Scientist: The target is an XRE-family helix-turn-helix transcriptional regulator from Selenomonadaceae. Its site mixes leucines, isoleucines and valines with lysines, arginines and aspartates, so a binder has to cover greasy surface without stranding a charge. We start from a three-helix minibinder of 65 residues.

The target sequence: MRLTELRKEKKISQKEFSLIFNVAQNTVSQWETGKRSIDTETLKKIADYFMVTTDYLLGLDEIKSRPSHLEISEDDITLLQKIKNLSPDKREIVDTVIKVNNSDKK

The starting binder: SLEEELKTLFAERAQRIVSLISSGEYYDAAYTLYNLRMIFIANGKEELFEEQSKEMSDLVDAVDN

In silico complex, binder last:
Amino acid sequence: MRLTELRKEKKISQKEFSLIFNVAQNTVSQWETGKRSIDTETLKKIADYFMVTTDYLLGLDEIKSRPSHLEISEDDITLLQKIKNLSPDKREIVDTVIKVNNSDKK
Amino acid sequence: SLEEELKTLFAERAQRIVSLISSGEYYDAAYTLYNLRMIFIANGKEELFEEQSKEMSDLVDAVDN
């Protein structure tokens, strides 16, 4: 979760953040240490406050905002379509080759 | 090295993309590739991304034939 990073980027203390979201300061501390889960409604509000997606806030994504449509390059679209157009058996071969090549990480 | 780490990441995410496409999760596959490109750009390695992407494209073409 990126809560500490985002809060510090805005130069907001845990106390100030707790006042903005109407929670105890200890609740903010527990969220940041992972000792307390954040409910979905509050998570959306925090994401909106920092102008990021919930996935970014959770550390599941490297992109701060998810656009309403994804601006993907023509080359990237072409690659995705090539993979999609493979038969399931051929996609499995591709997956196996990638796995074999990746196993040589030294 | 940064390049070795990025190549490993590309391979890992490429497997994820193939898996997502196989399960019909096309938006998530596209988002994964987009995000991967942004990671390479953030590290000043856009040319390395293009090389890895071409290598992947060539692999897909070879399997398709």

Colleague: However believable they look, all the structures and binding effects here are computed, not measured. Each step mutates the working design, meaning the best binder so far, and is judged against it.

Scientist: Would swapping the starting binder for I21K+A30F+Y31W+D61W improve our hit?

Colleague: No, a large setback is predicted, with no reliable bound structure. Binder I21 originally rests against target I83, K84 and R91, where a lysine might be repelled. Tryptophan at 61 also cannot keep the salt bridge to target K82.

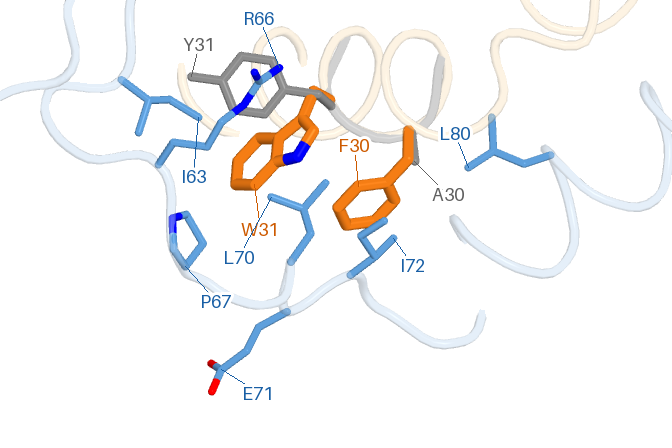
Y31W and A30F near target R66, L70, I72 and L80, with old side chains gray, new ones orange and target residues blue. In every panel, a dashed line is a polar contact in that particular model; the description keeps to bonds found in a majority of the models.

Scientist: Does Q15D+L33R+M56F+D61W improve binding, or is it a liability?

Colleague: It's a predicted liability. Binder R33 gains a salt bridge to target D76, and F56 reaches target I83. But binder D15 sits near the like charge of target D95, and W61 gives up the bridge to target K82, which may outweigh those gains.

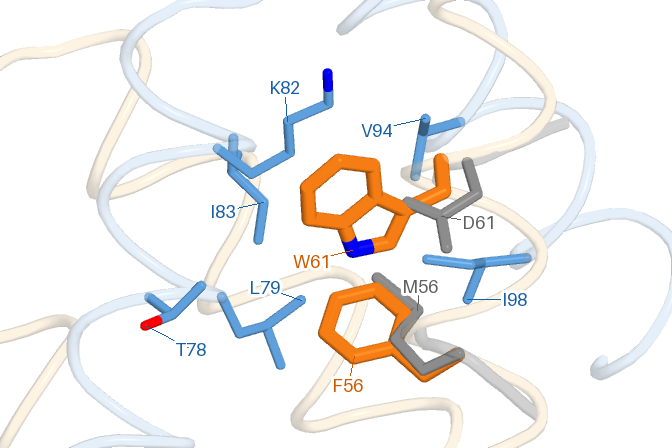
M56F and D61W beside target T78, L79, K82, I83 and I98.

Scientist: What is the expected outcome of V18A+I21M+F49I+L59A?

Colleague: Probably much diminished binding, and no dependable pose emerges. Binder V18 normally meets target R91, and L59 covers target V94 and V97. Shrinking both while reshaping position 21 plausibly removes too much packing.

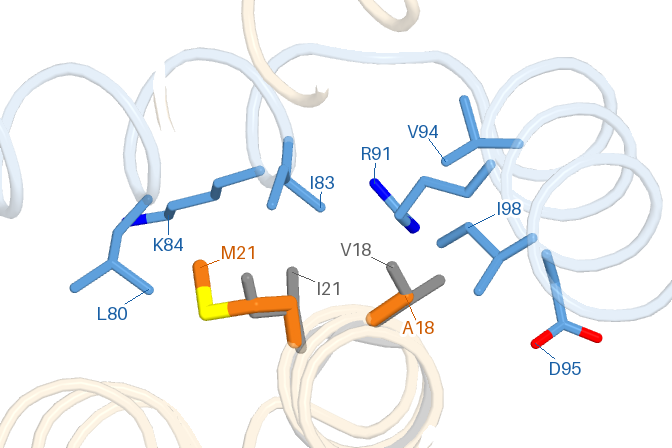
I21M and V18A near target I83, K84, R91 and V94.

Scientist: Tell me whether D28F+Y31T+Y34F+L59A affects binding.

Colleague: It seems to: predicted binding weakens. Binder position 28 loses its salt bridge to target R66, and T31 lacks the tyrosine's hydrogen bond to target D61. Binder A59 only grazes target V97, apparently too short to replace leucine. We keep the starting binder.

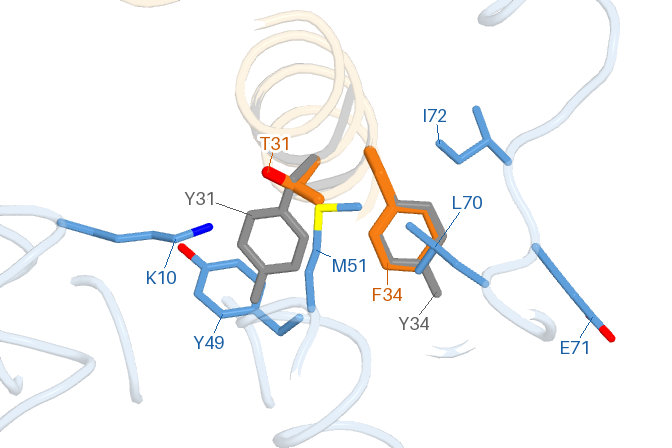
Y31T and Y34F near target M51, L70, E71 and I72.

Scientist: Would Q15N+L33W+R37Q+F49Y serve us better?

Colleague: No, the model shows a setback. Binder N15 and Y49 gain hydrogen bonds to target D95 and D76, respectively. However, binder Q37 loses arginine's hydrogen bond to target S73 and salt bridge to D76, while W33 leaves target L80. Those losses may dominate.

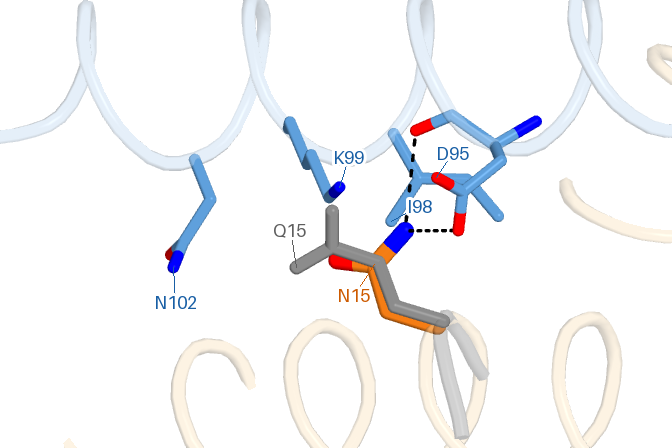
Q15N beside target D95, I98, K99 and N102.

Scientist: Is I21F+A29F+Y34M a help or a liability?

Colleague: A large liability, as modelled. The pose shifts, binder F21 loses target R91, and M34 merely brushes target I72, whereas tyrosine lay against target I63, L70 and E71. The added rings may not fit the original arrangement.

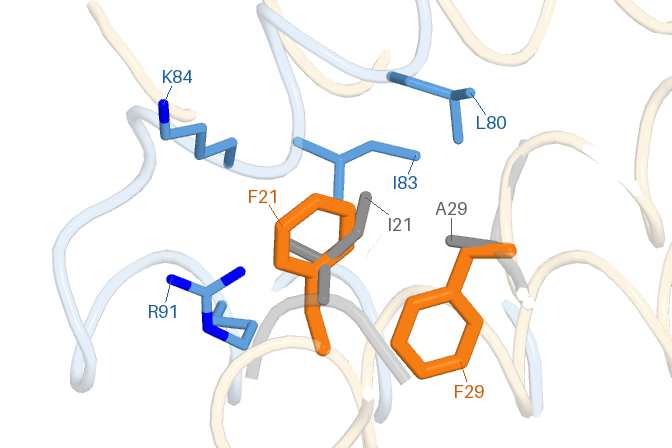
I21F and A29F near target L80, I83, K84 and R91.

Scientist: What should we expect from N35H+L59W+V63L?

Colleague: Probably diminished binding. Binder position 35 trades its hydrogen bond with target D61 for bonds to the backbone of target D48 and Y49. Binder W59 reaches target N101 but loses V94, suggesting a poorer fit, and the salt bridge to target R66 disappears.

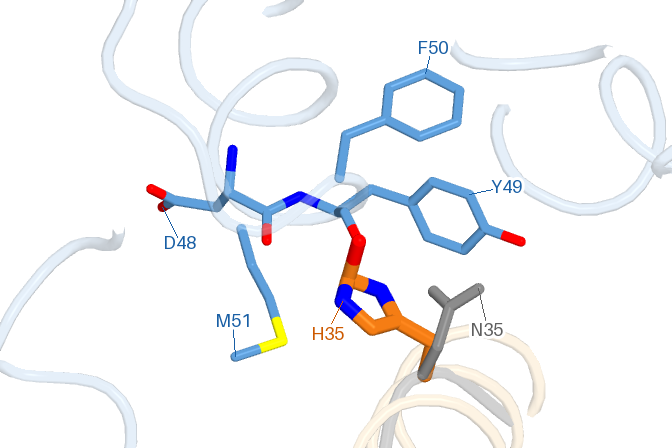
N35H beside target D48, Y49, F50 and M51.

Scientist: Does I17T+A30L+N35Q+V63A affect binding?

Colleague: It seems to: computed binding weakens. Binder L30 gains nonpolar contact with target I72, I77 and L80, and Q35 bonds to the backbone of target Y49. But binder A63 largely gives up valine's hold on target K90, I93 and V94, a plausible cost.

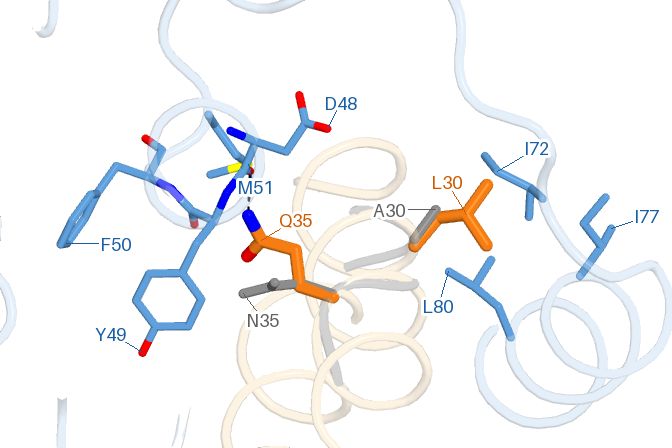
N35Q and A30L near target D48, Y49, I72, I77 and L80.

Scientist: Would switching to Q15R+I21W+M56E+D64E improve our hit?

Colleague: No, the prediction is a large setback, without a trustworthy pose. Binder M56 lies against target L79 and I98, an unwelcoming place for glutamate's charge. Position 21 also becomes much bulkier, so the cause stays uncertain.

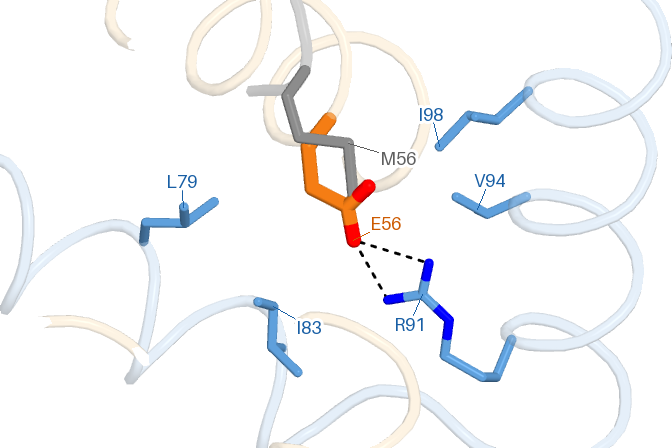
M56E among target L79, I83, V94 and I98.

Scientist: Does L33I+Y34F+M38Y improve binding, or is it a liability?

Colleague: Neither; it's predicted to be neutral. Binder I33 preserves leucine's contacts with target D76 and L80. Binder F34 holds only target E71, and Y38 loses target I63, but new contacts elsewhere, including binder Q15 bonding to target D95, may compensate. The working design stays.

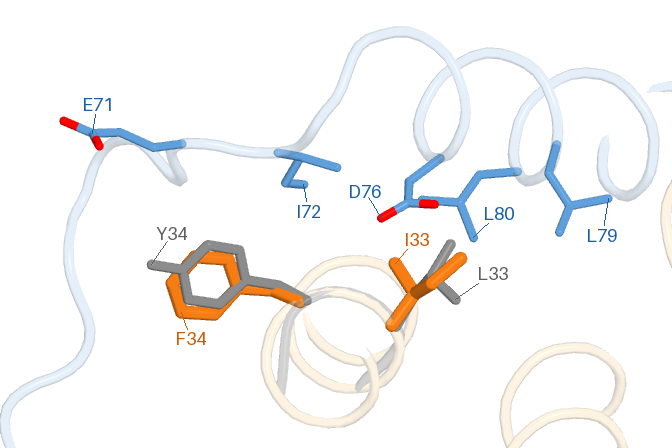
Y34F and L33I near target E71, I72, D76 and L80.

Scientist: What is the expected outcome of T8I+A11G+N35F?

Colleague: Probably improved binding, so all three mutations carry forward. Binder F35 gives up asparagine's hydrogen bond to target D61 and settles against target D48 and Y49, where a ring may cover surface well. Binder G11 forms a backbone hydrogen bond to target N102, perhaps by allowing a closer approach, while I8 only skims target K105. No single mutation can take the credit.

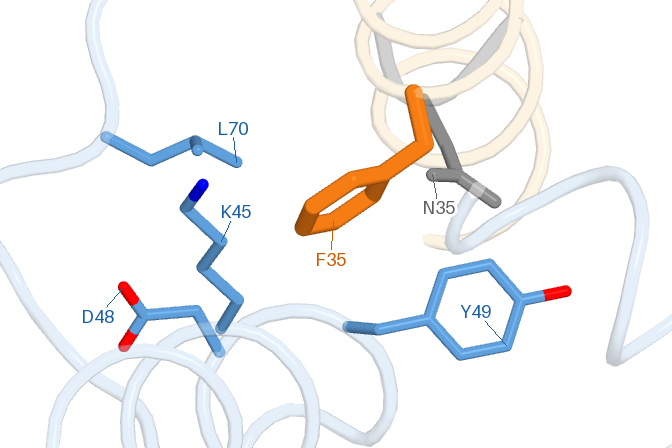
N35F beside target K45, D48, Y49 and L70.

Scientist: Tell me whether R16E+V18F+M56Q affects this new working design.

Colleague: It seems to: predicted binding weakens sharply. Binder F18 moves from target R91 and D95 to I83, V94 and I98, while binder I21 loses target R91 and V60 loses target V94. The ring may crowd its neighbors, and polar Q56 gives up target L79.

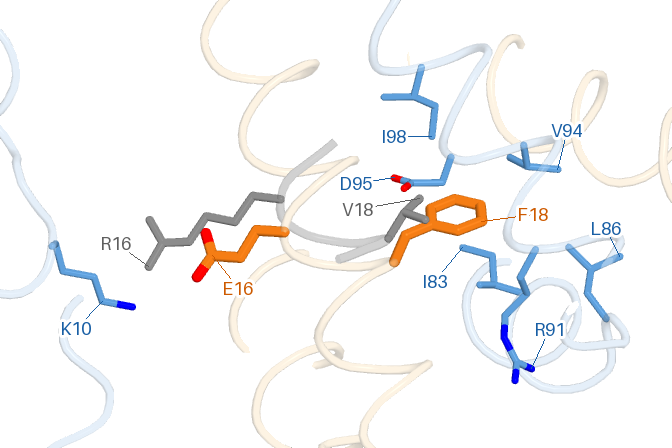
V18F and R16E near target K10, I83, R91, V94 and I98.

Scientist: Would E5D+K7N+A30P+D61R be a better binder?

Colleague: No, it's a large setback in the model. The pose moves, and none of the mutated residues keeps a lasting contact. Proline may distort the binder's second helix, and arginine at 61 reverses the charge that paired with target K82.

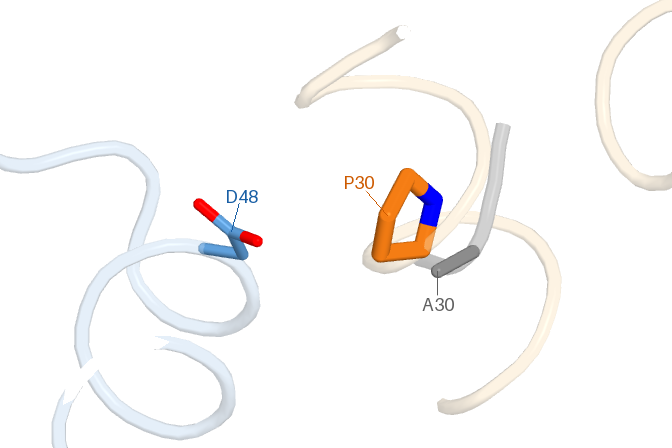
A30P shown with target D48.

Scientist: Is K7Q+I8E+A14E an improvement or a liability?

Colleague: A liability, by prediction. Binder position 7 loses its backbone hydrogen bond to target K105, and E8 finds no stable partner. Binder E14 still touches target I98, but puts a charge against a nonpolar side chain, which may be costly.

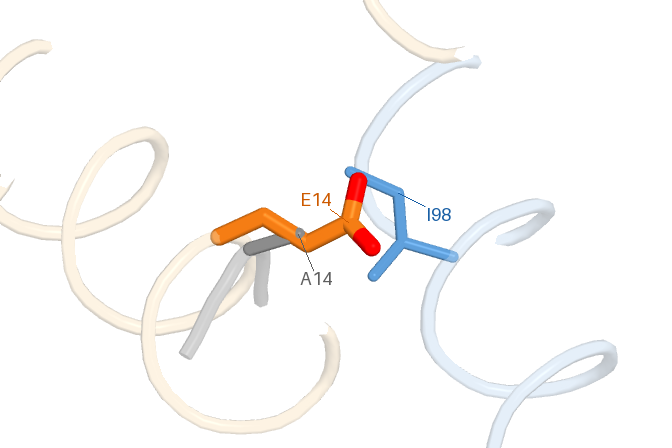
A14E beside target I98.

Scientist: What do we expect from Q15Y+R16E+Y34F+Q52M?

Colleague: Probably diminished binding. Binder Y15 adds contact with target D95 and I98, and F34 keeps tyrosine's partners, so the local contacts don't explain it. Elsewhere, binder K7 loses its bond to target K105, and L59 slips off target V94.

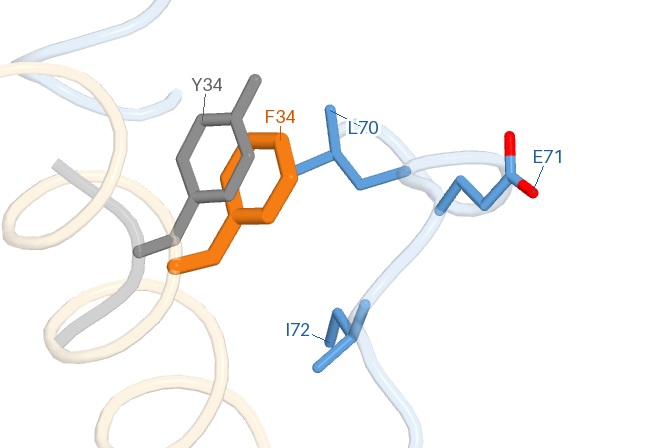
Y34F beside target L70, E71 and I72.

Scientist: Does R13T+A29F+F35I affect binding?

Colleague: It seems to: modelled binding weakens greatly. Binder F29 gains contact with target L80, but I35 loses the ring's hold on target D48 and Y49. That suggests greasiness alone is insufficient at 35, although the other mutations could be responsible.

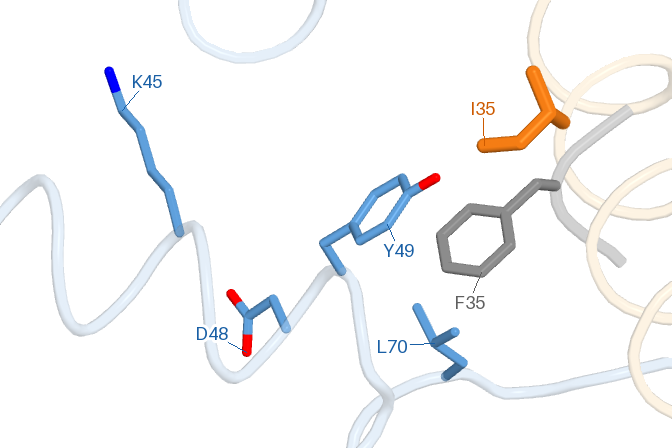
F35I near target K45, D48, Y49 and L70.

Scientist: Would swapping the working design for E4L+V18I+D28E+F49Y improve our hit?

Colleague: Yes, an improvement is predicted, and these mutations are kept. Binder L4 reaches target K105, where glutamate had no steady contact, and I18 adds target V94 while retaining R91 and D95. Binder E28, longer than aspartate, forms salt bridges with target K10 and R66. The hydroxyl of binder Y49 bonds to target D76, as it did in an earlier setback, so that bond alone guarantees nothing. The backbone bonds from binder K7 and G11 go, but I8 makes one to target N102.

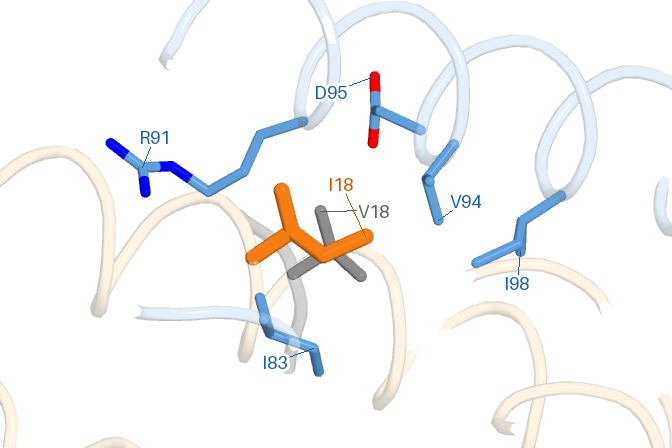
V18I among target I83, R91, V94, D95 and I98.

Scientist: Which design comes out best overall?

Colleague: That one, carrying E4L+T8I+A11G+V18I+D28E+N35F+F49Y. It is predicted to bind far better than the start, with a confidently modelled interface.

Its sequence: SLELELKILFGERAQRIISLISSGEYYEAAYTLYFLRMIFIANGKEELYEEQSKEMSDLVDAVDN

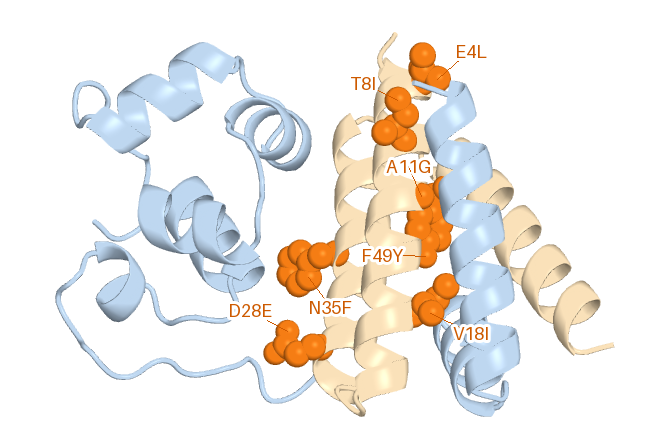
The whole final complex, with the target pale blue, the binder pale orange and side chains that differ from the start as orange spheres.

Scientist: So what does this target want from a binder?

Colleague: The predictions favor medium-sized nonpolar side chains along the target's stretch from L79 to I98: binder I18, I21, L33, M56, L59, V60 and V63. Every variant replacing I21 fares far worse, though each carries other mutations too. They also favor rings at binder 34, against target L70 to I72, and at 35, against target D48 and Y49, with binder L4 and I8 covering target K105.

Around that packing, they favor matched polar partners: binder E28 with target K10 and R66, binder R37 and Y49 with target D76, binder D61 with target K82, and binder D64 with target K90.

They disfavor alanine at binder 18, 59 or 63, bulky rings at 18 or 21, polar residues at 56, proline in the second helix, and breaking those salt bridges. Since the mutations always come in groups, these preferences remain inferences.